The binder covers a surface of the general stress protein FMN-binding split barrel domain-containing protein where a short, partly hydrophobic helix lies beside the barrel's strands and a loop carrying an acidic residue. It is a 73-residue minibinder that meets this surface with its first and third helices and its C-terminal tail. All structures and binding effects described here are computed predictions, not laboratory measurements.

Target sequence: MDSINQQQPEKNHEDLQGQSAGQKIKALAEKADTCFFCTRITTGLPLKVRPMAVREVDEQGNFWFLSAADSHKNADIATDRLVHLLFQGSTHSDFLSVAGIATISKDPEKIKALWNPILKTWFTEGIDDPRITVIQVATKEGYYWDNKHGNAIAFVKTLAGAATGITLDDSIEGKLRV

Starting binder: STPEERNRRIVEEVQDKQIEARREAKRRGLSKAELRRKAEAVLEAYAPRLTPEMYAELQAFIEELVRLYGHEV

A model of the two together, with the target as the first chain:
């Protein structure tokens, strides 16, 4: 019936709320730098997914992107504001799953703050390209998994387990609520 | 124009050529490694006209261009 994990919570489990959740979200998102941006969460169709680079993540765990006004993702958000962001910061750990509410705007000060020359790749008229929009994702909740000792320690323990046939578990997981 | 303005225009010119190399690489289905080589060739062709600071900026741009080669906006 019950595994030892169900009867006695592992010390590898840590739920975070408020400012602590925001700080953890920011740390994991910055480590991964890019994500799968998922739309059409509530509209009952298979979700739509694309890889995107985060422009900014704040201390409250909110996300900022630049996006083309005529993109499919902007159209999806116009009809379904719930989005899901999925991050992986390392080969076997540092996962972050975020559910949030997306808002689209054209605030020129925010566009200026988020602009980088690499974005001419998509916005050929530069910072004044009329297709530029800002997507803010206000994070509501999420789930994470990271190593409790960091990547180097987890790598060493995994190697030792393989050599002796013993698997060592030193990861930490928990729920995030903002 | 000021030297700072001239340097900015040169950096932008190289970046534009590197972005065009990415566009061509995507049309041809080339790998990240091939894109990197093409973007580096553009940088090296301009090297005599670059300060060390401009060169470093454009190298960082290559890394970002390659990193984002499969991404959307």
């Amino acid at each position: 019936m019950d595994s030892i994990n169900q009867q006695q919570p592992e010390k590898n489990h840590e739920d975070l709320q408020g400012q602590s959740a925001g700080q953890k979200i920011k740390a994991l998102a910055e480590k991964a730098d890019t994500c799968f941006f998922c739309t059409r969460i509530t509209t009952g169709l298979p979700l739509k997914v694309r890889p995107m680079a985060v422009r900014e993540v704040d201390e409250q765990g909110n996300f900022w992107f630049l996006s083309a006004a005529d993109s499919h993702k902007n159209a999806d958000i116009a009809t379904d504001r719930l989005v899901h962001l999925l991050f992986q910061g390392s080969t076997h750990s540092d996962f972050l799953s975020v559910a949030g509410i997306a808002t689209i705007s054209k605030d020129p000060e925010k566009i200026k703050a988020l602009w980088n020359p690499i974005l001419k790749t998509w916005f050929t008229e530069g910072i004044d390209d009329p297709r530029i929009t800002v997507i803010q994702v206000a994070t509501k909740e999420g789930y994470y998994w990271d190593n409790k000792h960091g990547n180097a320690i987890a790598f060493v323990k995994t190697l030792a387990g393989a050599a002796t046939g013993i698997t060592l578990d030193d990861s930490i997981e928990g729920k995030l609520r903002v | 124009s000021t030297p700072e303005e001239r340097n900015r225009r040169i950096v932008e010119e190289v970046q534009d050529k590197q972005i065009e190399a990415r566009r061509e690489a995507k049309r041809r289905g080339l790998s990240k490694a091939e894109l990197r080589r093409k973007a580096e060739a553009v940088l090296e062709a301009y090297a005599p006209r670059l300060t060390p600071e401009m060169y470093a900026e454009l190298q960082a741009f290559i890394e970002e261009l390659v990193r984002l080669y499969g991404h959307e906006v």

## Variant 1: positions 68 and 71

Changing binder Leu68 to Ile and His71 to Ala is predicted to be helpful. On helix 3, Ile68 keeps the contacts with target Ile118 and Trp122 and adds Ala53. In the tail, Ala71 stays against target Met52 and trades Thr34 and Pro51 for Ala53. Binder Glu64 gains a salt bridge to target Arg55, while binder Arg67 exchanges its bridge to target Asp33 for packing and a backbone hydrogen bond. The two changes, whose effects cannot be separated, enter the current lead.

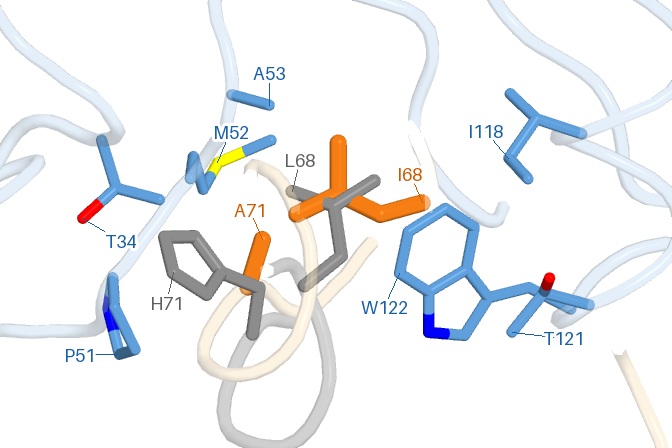
Leu68 to Ile and His71 to Ala, with old side chains gray, new ones orange, and target residues including Met52, Ala53, Ile118 and Trp122 blue. These views use one predicted model apiece and draw its polar contacts as dashes; the discussion ignores those that don't recur across predictions.

## Variant 2: positions 19 and 22

With Ile19 to Val and Arg22 to Met on helix 1, predicted binding is stronger. Val19 touches target Thr121 as well as Lys120, and Met22 keeps Thr121 while reaching Trp122, whose ring plausibly suits a flexible, nonpolar neighbor. Binder Gln15 and Arg23 also settle against target Pro117 and Thr121, respectively. Both changes are carried forward.

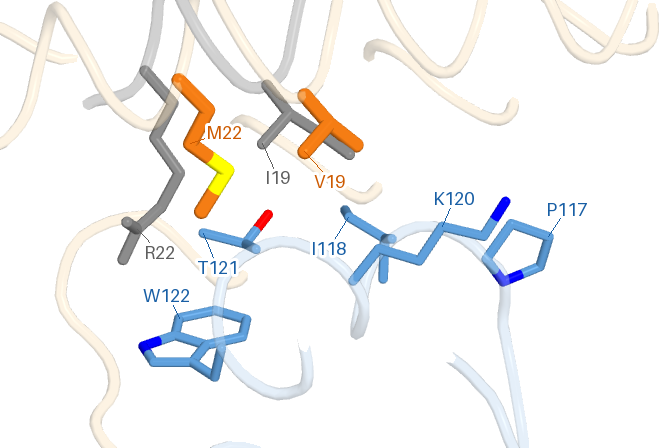
Ile19 to Val and Arg22 to Met beside target Lys120, Thr121 and Trp122.

## Variant 3: position 70

Gly70 to Ser, in the tail, is predicted to be harmless but brings no gain. Either residue only grazes target Pro51, so the added hydroxyl apparently has little to engage. The current lead keeps glycine.

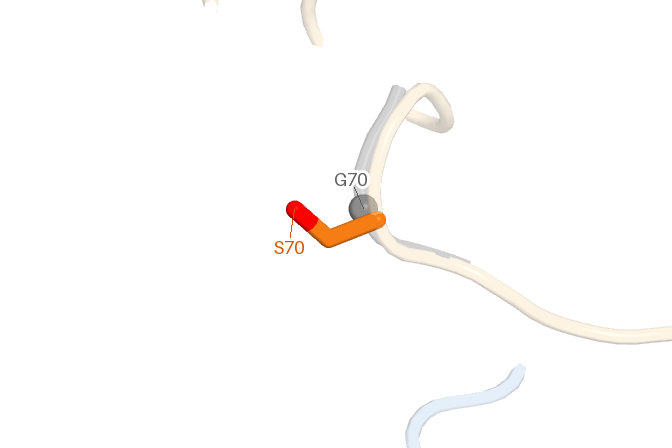
Gly70 to Ser, with no target residue near enough to be drawn.

## Variant 4: positions 67 and 72

Arg67 to Tyr with Glu72 to Ser is expected to reduce affinity greatly. On helix 3, Tyr67 preserves the contacts with target Asp33, adds a hydrogen bond to the Ala32 backbone and removes a positive charge near Arg55. In the tail, Ser72 retains target Arg50 and the backbone hydrogen bond to Pro51, but no longer rests against that proline. These modest differences do not explain so large a drop, and the pair is set aside.

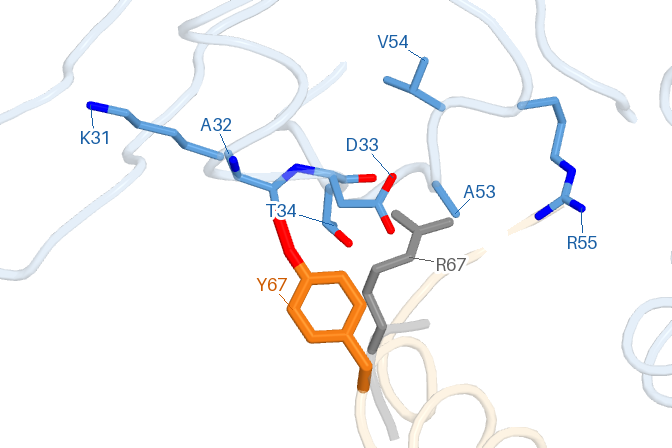
Arg67 to Tyr near target Ala32, Asp33 and Arg55.

## Variant 5: positions 61 and 72

After Phe61 to Tyr and Glu72 to Ala, predicted affinity decreases sharply. The ring at 61, on helix 3, stays against target Pro117 and Ile118 and gains a hydrogen bond to the Ile118 backbone. Ala72, like serine, loses only the packing against target Pro51. Both variants remove a negative charge near target Arg50, which may matter, though neither isolates it. The current lead stands.

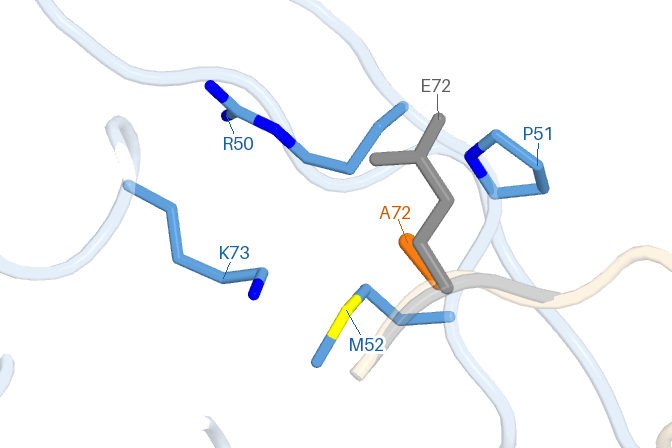
Glu72 to Ala with target Arg50, Pro51, Met52 and Lys73.

## Variant 6: positions 64 and 67

For Glu64 to Lys and Arg67 to Asp, two charge reversals on helix 3, the predicted effect is negative. Lys64 gives up the salt bridge to target Arg55 and only brushes Asn116 and Ile118. Asp67 loses arginine's hold on target Asp33 and puts acid beside acid, while binder Gln15 leaves target Pro117. Mismatched charges are a likely cause, and neither change is kept.

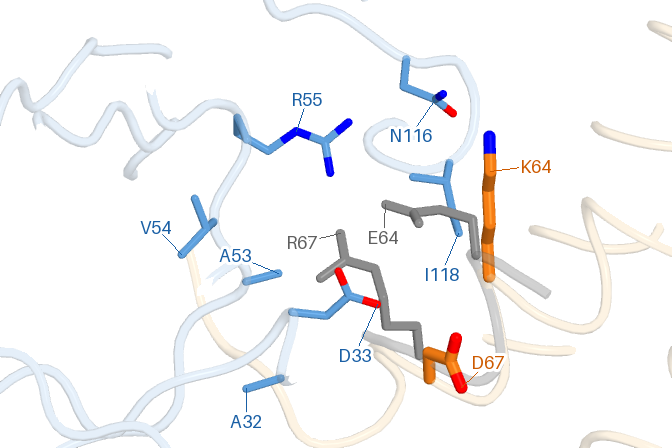
Glu64 to Lys and Arg67 to Asp facing target Asp33, Arg55, Asn116 and Ile118.

## Variant 7: positions 19 and 70

Val19 to Tyr with Gly70 to Phe is predicted to be very harmful. Tyr19 adds target Pro117 and Ile118 to valine's contacts and hydrogen-bonds to the Pro117 backbone, while Phe70 hardly meets the target. However, binder Gln15 and Phe61 lose target Pro117, and binder Arg67 loosens from target Asp33, although binder Arg23 gains target Thr124. The bulky tyrosine may displace its neighbors. The variant is discarded.

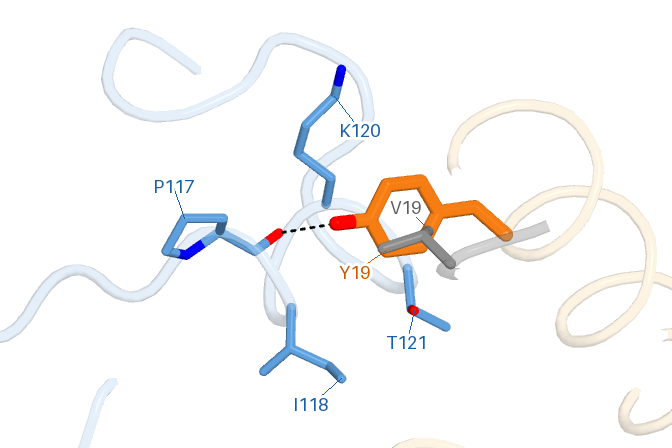
Val19 to Tyr against target Pro117, Ile118, Lys120 and Thr121.

## Variant 8: positions 22 and 73

Met22 to Leu and Val73 to Glu make predicted binding far weaker. In the current lead, Met22 lies against target Thr121 and Trp122, and the terminal Val73 nestles among target Ser67, Trp122 and Phe123, with a backbone hydrogen bond to target Lys73. The variant has no reliable placement, so its contacts are unknown, but burying a carboxylate beside those rings would probably be costly. Neither change is retained.

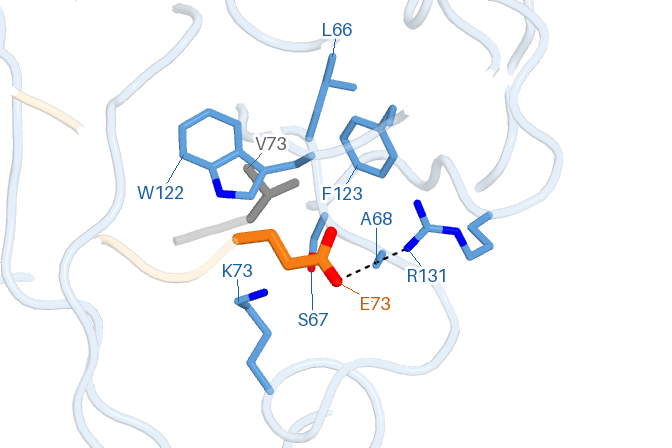
Val73 to Glu with target Ser67, Lys73, Trp122 and Phe123.

## Variant 9: position 73

Binder Val73 to Lys, alone, is expected to reduce affinity severely. Again the binder cannot be placed with confidence. This change isolates the terminal position and suggests that the pocket at target Trp122 and Phe123 prefers a compact, nonpolar group to a charged one. Valine stays.

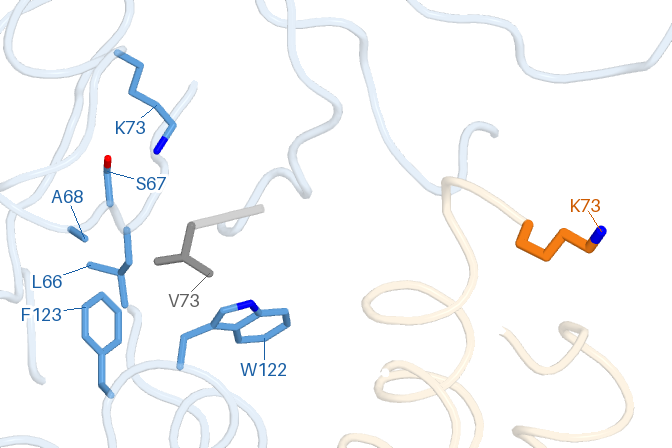
Val73 to Lys, laid onto the earlier design's pose, near target Ser67, Lys73, Trp122 and Phe123.

## Variant 10: position 65

With Leu65 to Ala on helix 3, predicted affinity increases greatly. Alanine still touches target Ile118, which binder Met22 now reaches too. Binder Arg67 gains a hydrogen bond to the backbone of target Val54, while binder Val19 loses target Thr121. The smaller side chain probably lets the helices seat more closely around Ile118. Ala65 joins the current lead.

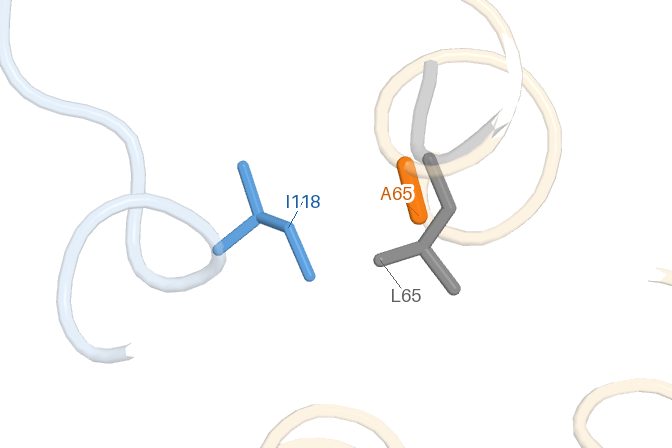
Leu65 to Ala next to target Ile118.

## Variant 11: positions 19 and 26

Val19 to Pro and Lys26 to Arg have a strongly negative predicted effect. In the current lead, Val19 contacts target Ile118 and Lys120, and Lys26 lies against target Trp122, but the variant yields no dependable complex. Proline lacks a backbone hydrogen-bond donor and may distort helix 1, though the arginine could contribute too. Both are dropped.

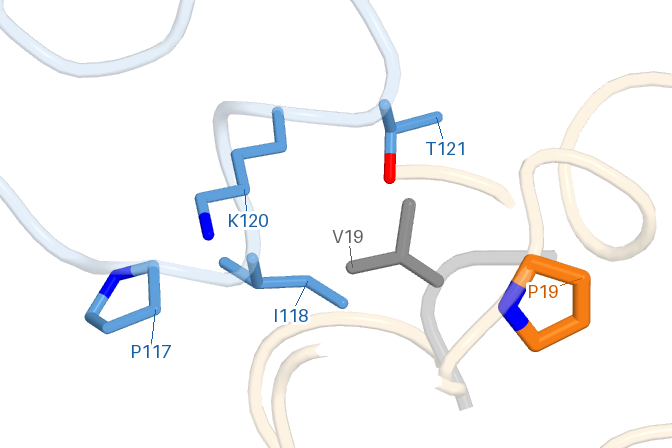
Val19 to Pro, superimposed on the earlier design's pose, with target Pro117, Ile118, Lys120 and Thr121.

## Variant 12: positions 2 and 22

Thr2 to Ser and Met22 to Gln leave predicted binding about the same. Position 2, near the N-terminus, makes no consistent target contact either way. Gln22 keeps target Ile118 and Thr121 but loses Trp122, suggesting that methionine's contact with the ring is dispensable here. The current lead is unchanged.

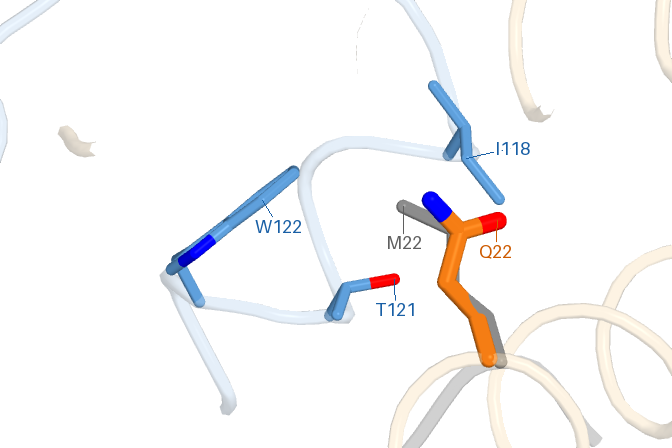
Met22 to Gln beside target Ile118, Thr121 and Trp122.

## Variant 13: positions 32 and 67

Lys32 to Arg with Arg67 to Asn is predicted to be harmful. Lys32, on helix 2, forms a salt bridge with target Asp33 that arginine does not reproduce. The short Asn67 only skims target Asp33 and Thr34, forfeiting the hydrogen bonds to the Asp33 and Val54 backbones. A looser grip around this loop probably accounts for the result, and the pair is not adopted.

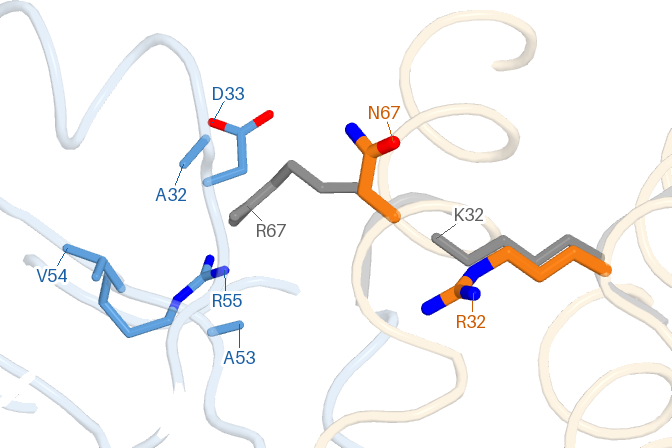
Lys32 to Arg and Arg67 to Asn around target Asp33, Val54 and Arg55.

## Variant 14: positions 15 and 23

When helix 1 carries Gln15 to Ile and Arg23 to Tyr, predicted binding is much weaker. Ile15 scarcely reaches target Pro117, where glutamine rests. Tyr23 stays against target Thr121 but loses arginine's hydrogen bond to the Lys120 backbone. Either loss could matter, and the current lead keeps both original residues.

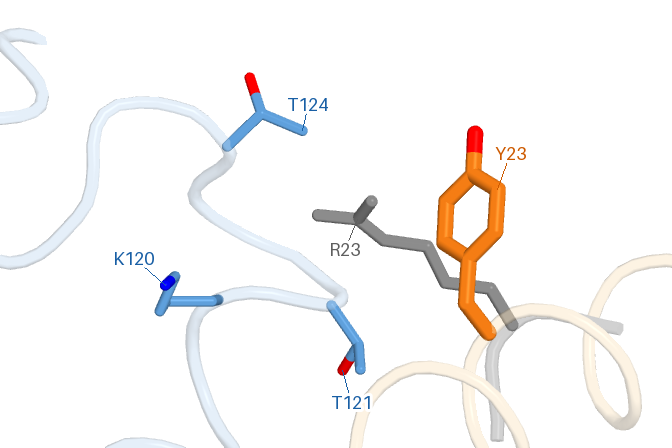
Arg23 to Tyr with target Lys120, Thr121 and Thr124.

## Variant 15: position 16

The predicted effect of Asp16 to Glu on helix 1 is neutral. The longer acid loses the salt bridge to target Lys120 and makes only glancing contact, so that bridge seems to contribute little, as is common for ion pairs exposed to water. Asp16 remains.

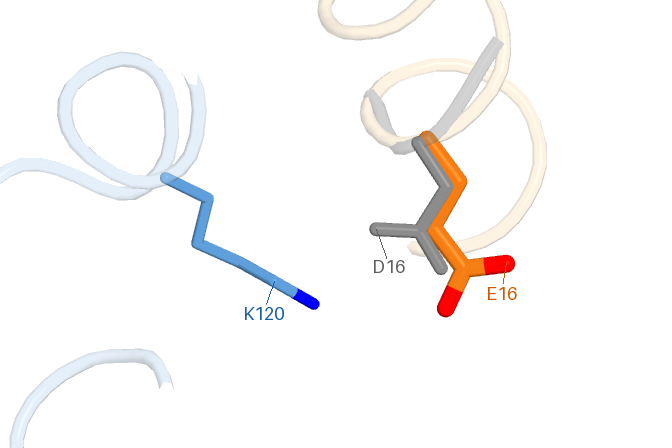
Asp16 to Glu beside target Lys120.

## Variant 16: positions 22 and 67

With Met22 to Lys and Arg67 to His, predicted affinity decreases steeply. Lys22 retains target Ile118 but loses Thr121 and Trp122, and His67, like asparagine, misses the backbones of target Asp33 and Val54. Binder Lys26 also leaves target Trp122, and binder Val73 leaves target Ser67. A charge on the hydrophobic patch and a shorter reach at 67 may both contribute. Neither change is kept.

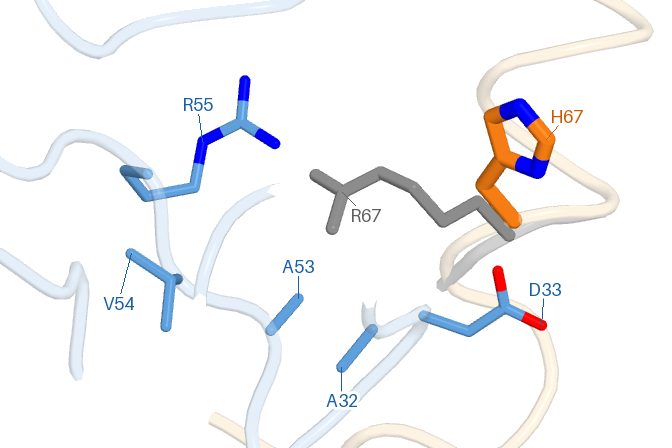
Arg67 to His near target Asp33, Val54 and Arg55.

## What this target wants

The best design is variant 10, whose predicted binding is far stronger than the starting binder's, with a confidently modelled interface. It combines Ile19 to Val, Arg22 to Met, Leu65 to Ala, Leu68 to Ile and His71 to Ala.

Final binder: STPEERNRRIVEEVQDKQVEAMREAKRRGLSKAELRRKAEAVLEAYAPRLTPEMYAELQAFIEEAVRIYGAEV

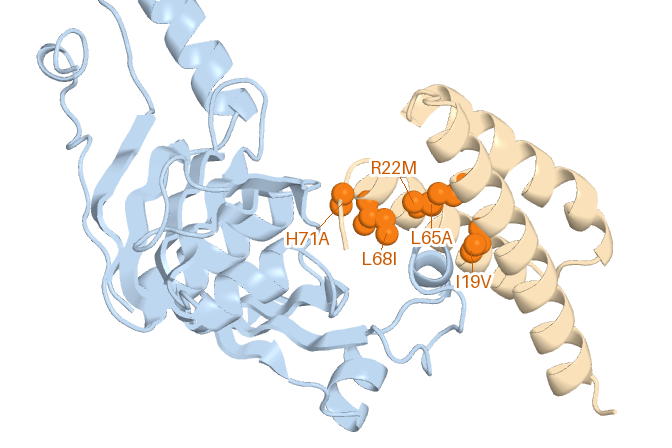
The final complex, with the target pale blue, the binder pale orange, and side chains that differ from the start as orange spheres.

The predictions favor modestly sized, nonpolar side chains around target Ile118, Trp122 and Ala53: binder Val19, Ala65, Ile68 and Ala71, with Val73 in the pocket by target Phe123. Of these, only Ala65 and Val73 are supported by single changes. Binder position 22 accepts an uncharged, flexible methionine or glutamine, and Phe61 covers target Pro117.

Around this core, paired changes suggest keeping binder Lys32 and Arg67 at target Asp33, binder Glu64 and Glu72 near target Arg55 and Arg50, and binder Gln15 and Arg23 along the target helix. Binder positions 16 and 70 tolerate conservative changes. The predictions argue against a charged side chain at 73 or leucine's bulk at 65 and, less certainly, against proline or tyrosine at 19, lysine at 22, and reversed charges at 64 and 67.